The target is the CdiI immunity protein domain-containing protein from Bacillales.

Target sequence: MDHTPVLTRTAIDSLLSYLDSFQEPDREVGSFINGYLCESEEVAAFRRELNECGFLLVFDWHAWLNENEIYKDIAQNIDEQIQNADIDTLRKVMTCYVRGDRFNEGLFVSVIQNGIVAKILQRIQQLAAQWPS

Starting minibinder sequence: QYAIAFQKYLYIYEDAKEEAEDALEITLNLIRQGAPEKEIKLFFDILVRALGEMGLFTRKMKKVVKLAIEAARKANQ

Predicted complex (target, then binder):
């Protein structure tokens, strides 16, 4: 039984188009309007792309994140974990940040702003470059 | 500005809906295949949770709409 959508190179290239923007030191991800977080157009587009290309996974992300607590505290330096992660782990981590935002508003923009998402995209780029044609 | 917040909540709602639809399909396929009860329950619980989250974001969207209407009426004064 395969519950995991297959990622195409087109899908990966589309996600990687966000890498330069998400690496900029002064990137803007959103603003508050009367206590509501309004995400930038680029963040909104990235959310749609993650979904449309089938990057996000259906799994018990709450349980997974609790079992992999290093990713839970986004203030922690997780560079080593990300740069050694396989594609399945990167998909799970991204899913946790997208869906965790449902219960912790601002989580998704925070992981974009602090550079974690850029590092995930860099790792995806590295993995894609290592695949035989 | 309220339209941008509304769009965010709508997209989150749509992600939860897709998660629920996928979880339902997985649950039903596992039942048809005679999969272990623990695995069936796992995806059923994901489905139920995603349905609850759709309701949560419906409520958030309603609040944003109310504020948008209030702002539009105030601007028309």
């Amino acid at each position: 039984m395969d519950h995991t959508p297959v990622l195409t190179r087109t899908a990966i290239d589309s996600l990687l188009s966000y890498l330069d923007s998400f690496q900029e030191p002064d990137r803007e991800v959103g603003s508050f309007i009367n206590g509501y977080l309004c995400e930038s157009e680029e963040v909104a587009a990235f959310r749609r792309e993650l979904n449309e290309c089938g990057f996000l996974l259906v799994f018990d992300w709450h349980a997974w994140l609790n079992e992999n607590e290093i990713y839970k505290d986004i203030a922690q330096n997780i560079d080593e974990q990300i740069q050694n992660a396989d594609i399945d782990t990167l998909r799970k981590v991204m899913t946790c940040y997208v869906r965790g935002d449902r219960f912790n508003e601002g989580l998704f923009v925070s992981v974009i702003q602090n550079g974690i998402v850029a590092k995930i995209l860099q790792r995806i780029q590295q993995l894609a470059a290592q695949w035989p044609s | 500005q309220y339209a941008i917040a509304f769009q965010k909540y709508l997209y989150i709602y749509e992600d939860a809906k897709e998660e629920a639809e996928d979880a339902l399909e997985i649950t039903l396929n596992l039942i048809r295949q005679g999969a272990p009860e623990k695995e069936i329950k796992l995806f059923f619980d994901i489905l139920v949770r995603a349905l609850g989250e759709m309701g949560l974001f419906t409520r958030k969207m309603k609040k944003v709409v109310k504020l948008a209407i209030e702002a539009a009426r105030k601007a028309n004064q």

All structures and binding outcomes here are computed predictions, not experimental measurements.

## Step 1: L67D

L67D, in the binder's second helix, is predicted to strengthen binding. Leucine rests against target Y36, and aspartate keeps that contact while adding a hydrogen bond to it. Tyrosine has a hydroxyl as well as a ring, so a polar partner plausibly makes fuller use of it. This variant becomes the baseline.

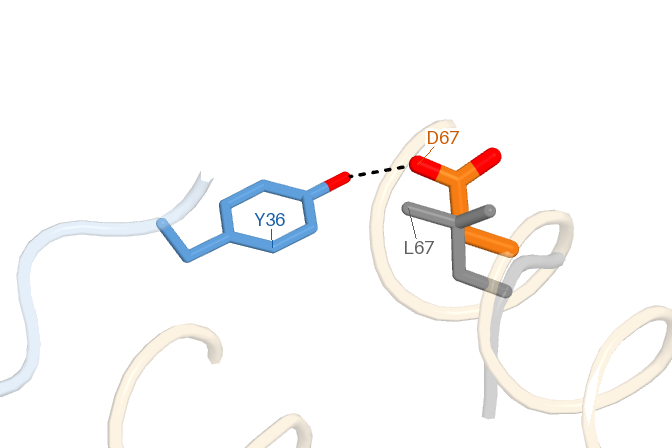
L67D beside target Y36, with the old side chain gray, the new one orange and the target residue blue. Throughout, dashed lines are the polar contacts of just the one model drawn; the text goes by what most predictions agree on, which may be fewer bonds.

## Step 2: Q1K

Q1K, at the binder's N-terminus, leaves predicted binding about the same. Glutamine and lysine both lie against target I33, whose hydrocarbon side chain offers a positive charge nothing to pair with. The baseline keeps Q1.

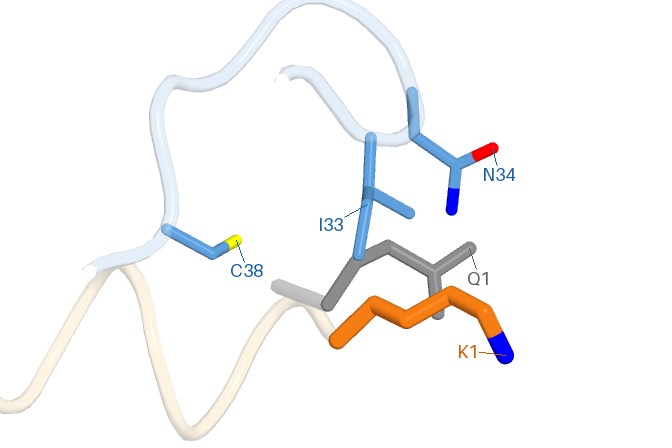
Q1K with target I33, N34 and C38.

## Step 3: D15W

D15W, in the first helix, is expected to hurt badly. Aspartate forms salt bridges with target R99 and R102, whereas the tryptophan variant cannot be placed reliably on the target. Either the lost charge or the added bulk could be responsible, and this step cannot separate them. D15 stays.

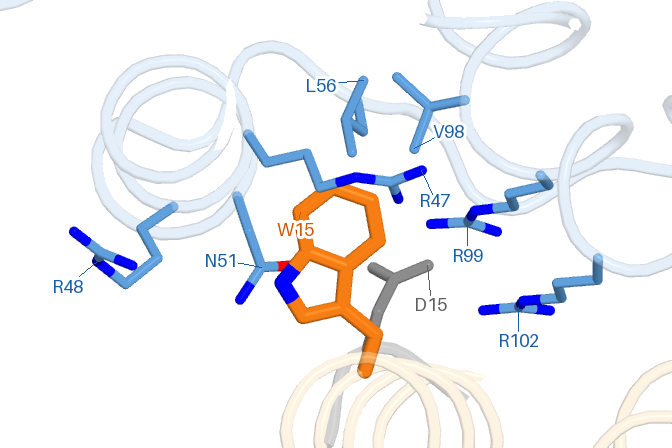
D15W among target residues including N51, V98, R99 and R102.

## Step 4: L47H/E53D

The second-helix pair L47H/E53D outperforms the baseline in silico. Binder position 47 has no lasting contact with the target as either residue. At position 53, the shorter aspartate retains the salt bridge to target R102 and the contact with F103, and also packs against R102. Elsewhere, binder Y11 gains contact with target A44, while binder E18 loses a hydrogen bond to target N51 and binder Q33 loses touch with target M1.

A snugger fit around the arginine is a reasonable inference, but neither mutation is tested alone. Both join L67D in the baseline.

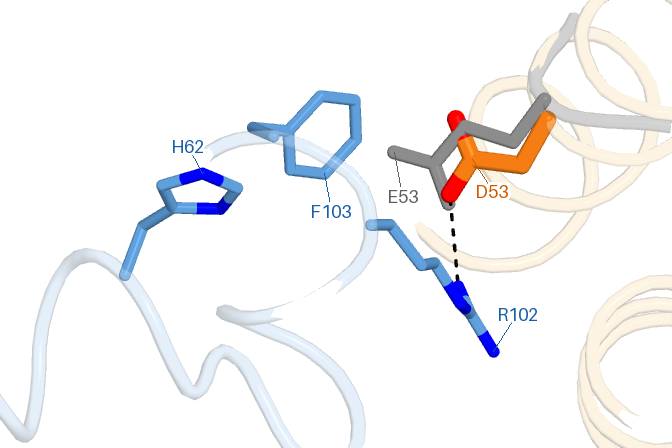
E53D with target H62, R102 and F103.

## Step 5: I46D

Predicted binding is weaker with I46D. In the second helix, isoleucine packs against target F59, while aspartate only grazes V58 and F59. This nonpolar patch probably needs a hydrophobic partner and does little to repay a carboxylate for shedding water. The mutation is dropped.

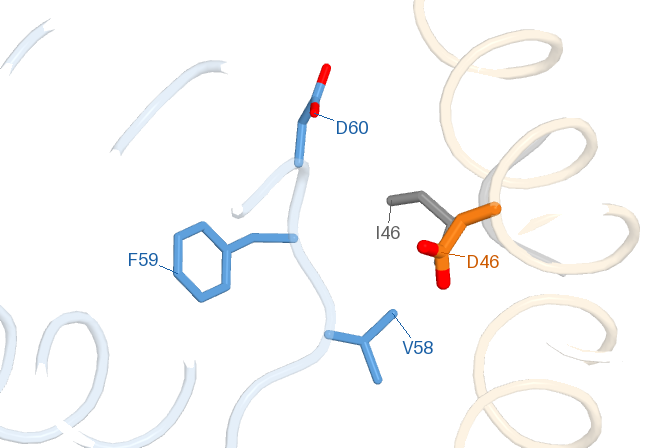
I46D beside target V58, F59 and D60.

## Step 6: K63L

K63L, in the second helix, performs on a par with the baseline in silico. Lysine hardly reaches target Y36, and leucine hydrogen-bonds to it through the backbone. Binder E18 also regains its bond to target N51. These extra contacts bring no clear benefit, and K63 remains.

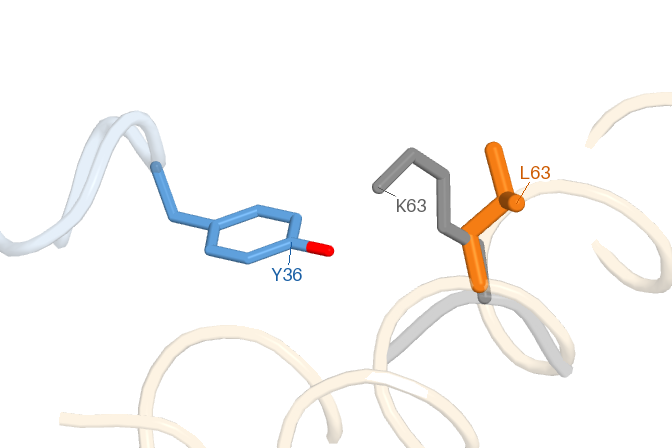
K63L next to target Y36.

## Step 7: E19F

E19F is predicted to weaken binding greatly. The first-helix glutamate lies along target R99 and forms salt bridges with both R99 and R102. With phenylalanine, no dependable model of the complex emerges. A bulky, neutral ring seems a poor substitute for a flexible acid beside these arginines, and E19 is kept.

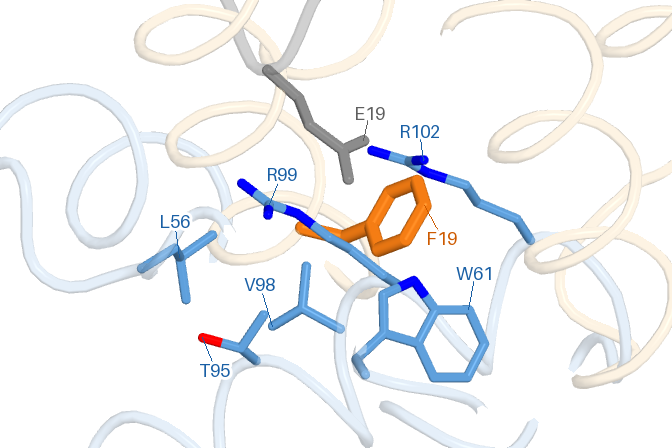
E19F laid onto the baseline pose, near target W61, V98, R99 and R102.

## Step 8: K8W/D15S

K8W/D15S, both in the first helix, underperforms in silico by a wide margin. Binder K8 hydrogen-bonds to the backbone of target L37, touches E39 and forms a salt bridge with E105. Tryptophan contacts these residues and target D101 but makes neither polar bond. Serine at binder position 15 gives up the salt bridges to target R99 and R102, and binder I12 loses contact with R102.

New packing apparently fails to make up for what is lost, although the cost cannot be divided between the mutations. Neither is retained.

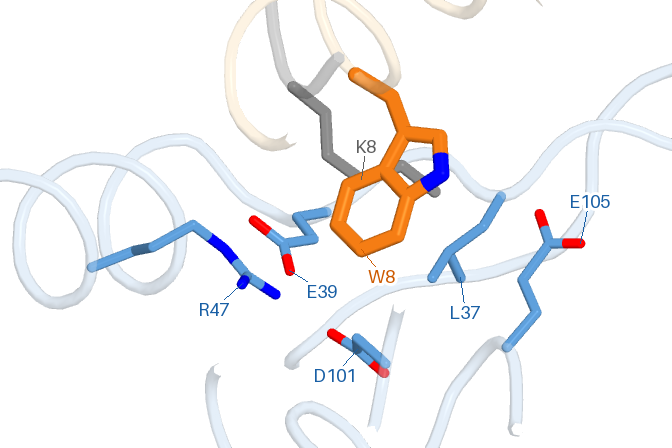
K8W with target L37, E39, R47, D101 and E105.

## Step 9: Y11R/F57M

Y11R/F57M, one mutation in each helix, is expected to make little difference. Arginine keeps the tyrosine's contact with target A44, but replaces a hydrogen bond to R48 with a close approach of like charges. Methionine sits against target R102, as phenylalanine does.

Binder I12 loses contact with R102, while binder Y9 and L56 gain packing on target E105 and F103, respectively, and binder K60 gains a salt bridge to E105. Gains and losses may cancel. The baseline is unchanged.

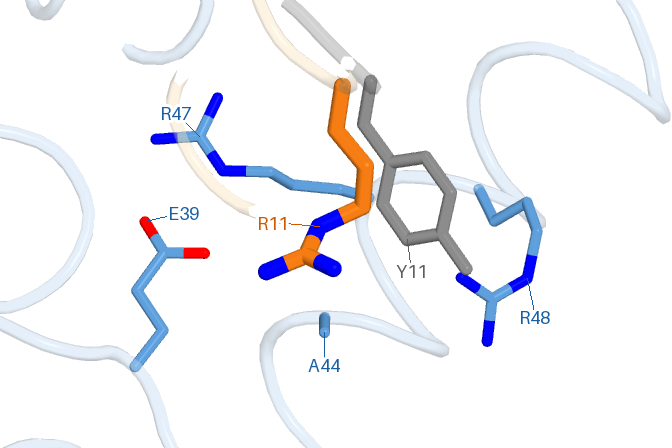
Y11R with target E39, A44, R47 and R48.

## Step 10: A16E/E39D

Predicted binding is far weaker with A16E/E39D. In the baseline, first-helix A16 just brushes target R102, and second-helix E39 hydrogen-bonds to target H3. The variant has no trustworthy bound arrangement, so its contacts cannot show whether enlarging one side chain or shortening the other matters more. Both mutations are discarded.

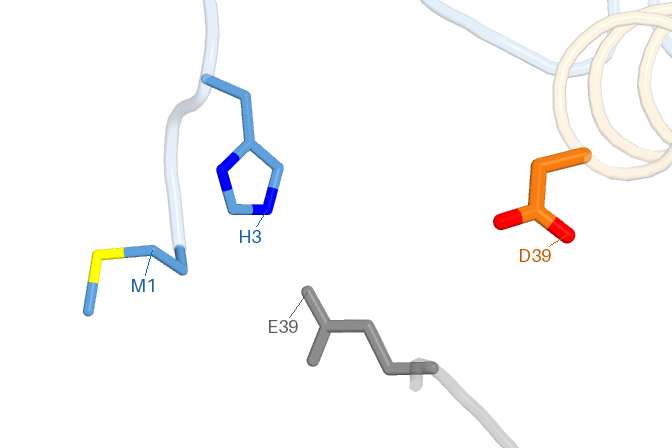
E39D laid onto the baseline pose, beside target M1 and H3.

## Step 11: A16R

A16R alone is also expected to hurt severely. Alanine makes only glancing contact with target R102, yet with arginine in its place the binder cannot be positioned with confidence. The site may have little room for a large side chain, and repulsion from R102 could add to the cost. A16 stays.

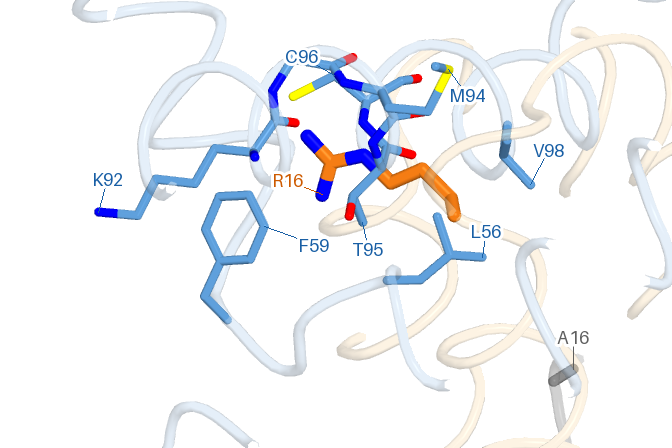
A16R laid onto the baseline pose, with target residues including L56, F59, T95 and V98.

## Step 12: A16L/E39Q

A16L/E39Q is predicted to weaken binding. Leucine packs against target R102 more fully than alanine, but glutamine loses the hydrogen bond to target H3. Binder Q1, Y11 and I12 also lose contact with target I33, A44 and R47, respectively. A larger residue at binder position 16 may nudge the first helix out of place, though E39Q could contribute too. The pair is set aside.

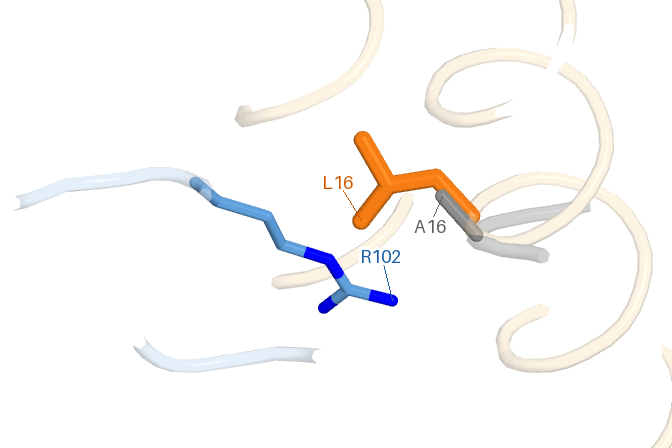
A16L beside target R102.

## Step 13: Q1V

With Q1V, predicted binding is essentially unchanged. Valine preserves the contact with target I33, and binder E18 picks up a hydrogen bond to target N51. Polar, charged and hydrophobic residues all fare alike at this terminus, which suggests a tolerant position. Q1 remains in the baseline.

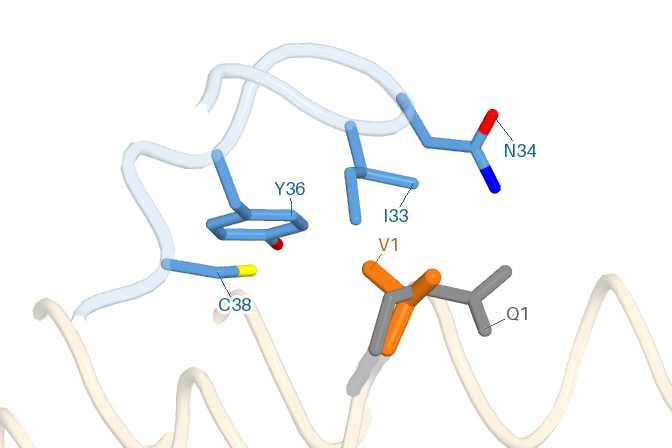
Q1V with target I33, N34, Y36 and C38.

## Step 14: E19D

E19D underperforms the baseline in silico. Aspartate still forms salt bridges with target R99 and R102 but no longer packs along R99. Binder Y11 also shifts its contacts from target A44 toward R47 and N51. Charge alone thus seems insufficient at position 19, where glutamate's extra methylene probably supplies useful reach and packing. E19 is retained.

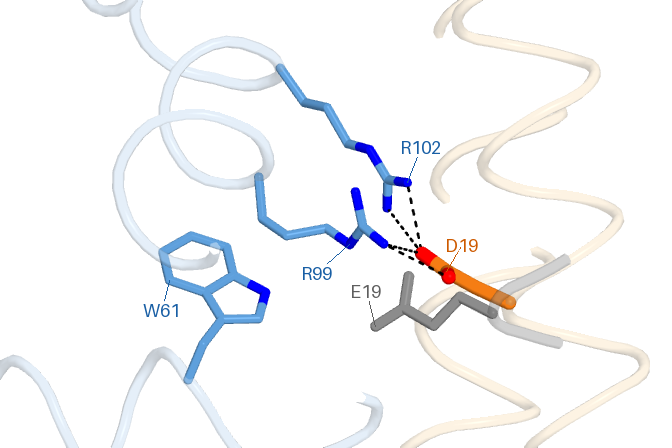
E19D with target W61, R99 and R102.

## Step 15: D67S

D67S is expected neither to help nor to hurt appreciably. Like aspartate, serine both touches target Y36 and hydrogen-bonds to it. Further hydrogen bonds link binder E18 to target N51 and the backbone of binder K63 to Y36. Read alongside step 1, this suggests that hydrogen bonding matters more than charge at position 67. The baseline keeps D67.

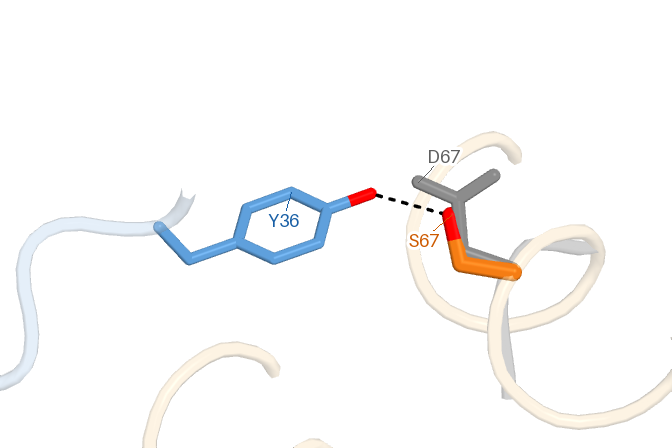
D67S next to target Y36.

## Step 16: Y9I/Y11Q

The first-helix pair Y9I/Y11Q roughly matches the baseline in silico. Isoleucine gives up the contact with target Y36 and the hydrogen bond to E105. Glutamine leaves target R48, instead lying against A44 and R47 and bonding to the A44 backbone. Either the tyrosines contribute little or the new contacts compensate for them. Neither mutation is carried forward.

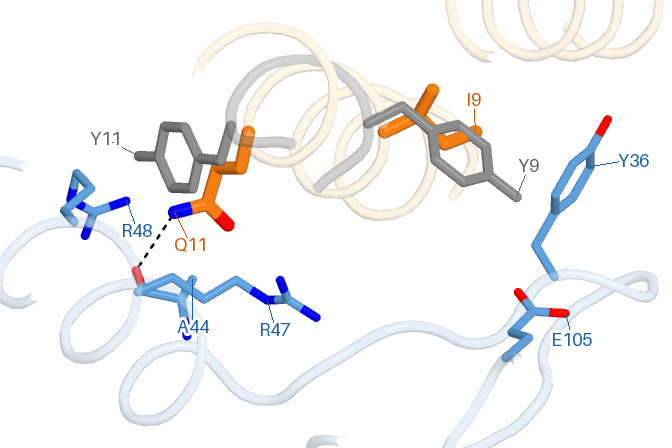
Y9I/Y11Q with target Y36, A44, R47, R48 and E105.

## Step 17: E18T/K41E

E18T/K41E is predicted to weaken binding sharply. First-helix E18 only skims target N51, and second-helix K41 has no consistent target partner, yet the variant yields no reliable complex. The contacts do not explain this result. An effect on the binder's own fold is possible, since threonine is less suited to helices than glutamate. The baseline stands.

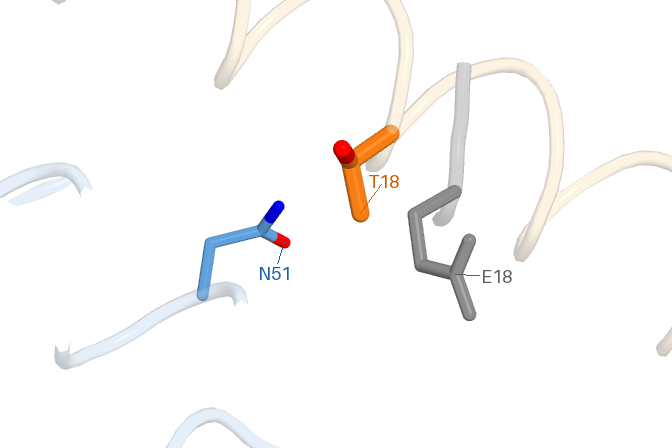
E18T laid onto the baseline pose, beside target N51.

## Step 18: D15G

D15G leaves predicted binding about level with the baseline. Glycine forfeits the salt bridges to target R99 and R102 and makes only faint contact with N51 and R102. Binder Y11 gains a backbone hydrogen bond to target N51, while binder I12 loses contact with R102.

The acid therefore appears dispensable, making bulk the likelier problem in step 3. Suspicion in step 8 shifts toward K8W, although serine is never tested alone. D15 is kept.

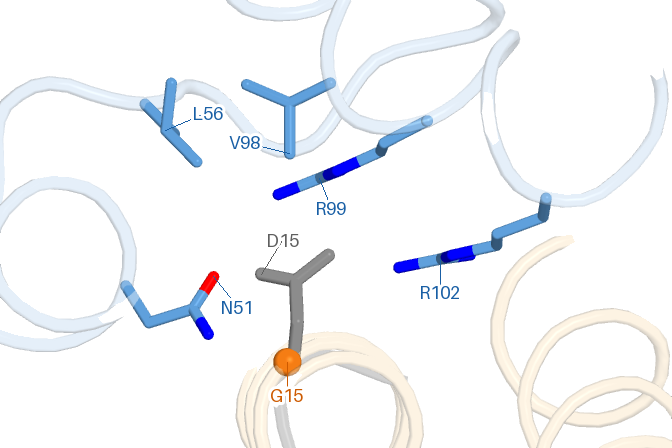
D15G with target N51, L56, V98, R99 and R102.

## The best design

The best design overall is the baseline from step 4, carrying L47H/E53D/L67D. Its predicted binding is far stronger than that of the starting design, and its interface is modelled with confidence.

Final sequence: QYAIAFQKYLYIYEDAKEEAEDALEITLNLIRQGAPEKEIKLFFDIHVRALGDMGLFTRKMKKVVKDAIEAARKANQ

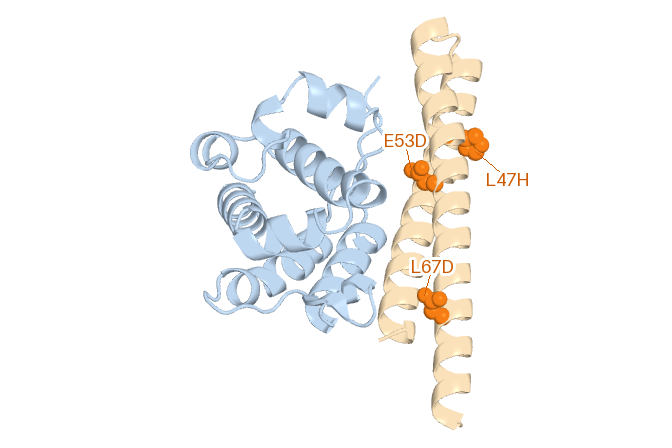
The whole final complex, with the target pale blue, the binder pale orange and the side chains changed by L47H/E53D/L67D as orange spheres.

## What this target wants from a binder

The predictions favor acidic side chains facing target R99 and R102. Binder position 19 does best with glutamate, apparently for both its charge and its length. Aspartate suits position 53, with the caveat that its gain comes together with L47H. Nearby, space seems limited: alanine is favored at position 16, and position 15 accepts aspartate or glycine.

Around this center, the models favor a hydrophobic residue at binder position 46 against target F59, and a small hydrogen-bonding residue at position 67 against target Y36. Lysine at binder position 8, paired with target E105, and glutamate at position 39, paired with target H3, look worth preserving, though the evidence comes only from double mutations. Binder positions 1 and 63 tolerate the substitutions tried, as do 9, 11 and 57 in the pairs tested.

The predictions argue against bulky residues at binder positions 15 and 16, an aromatic ring or a shorter acid at 19, an acid at 46, and the E18T/K41E combination.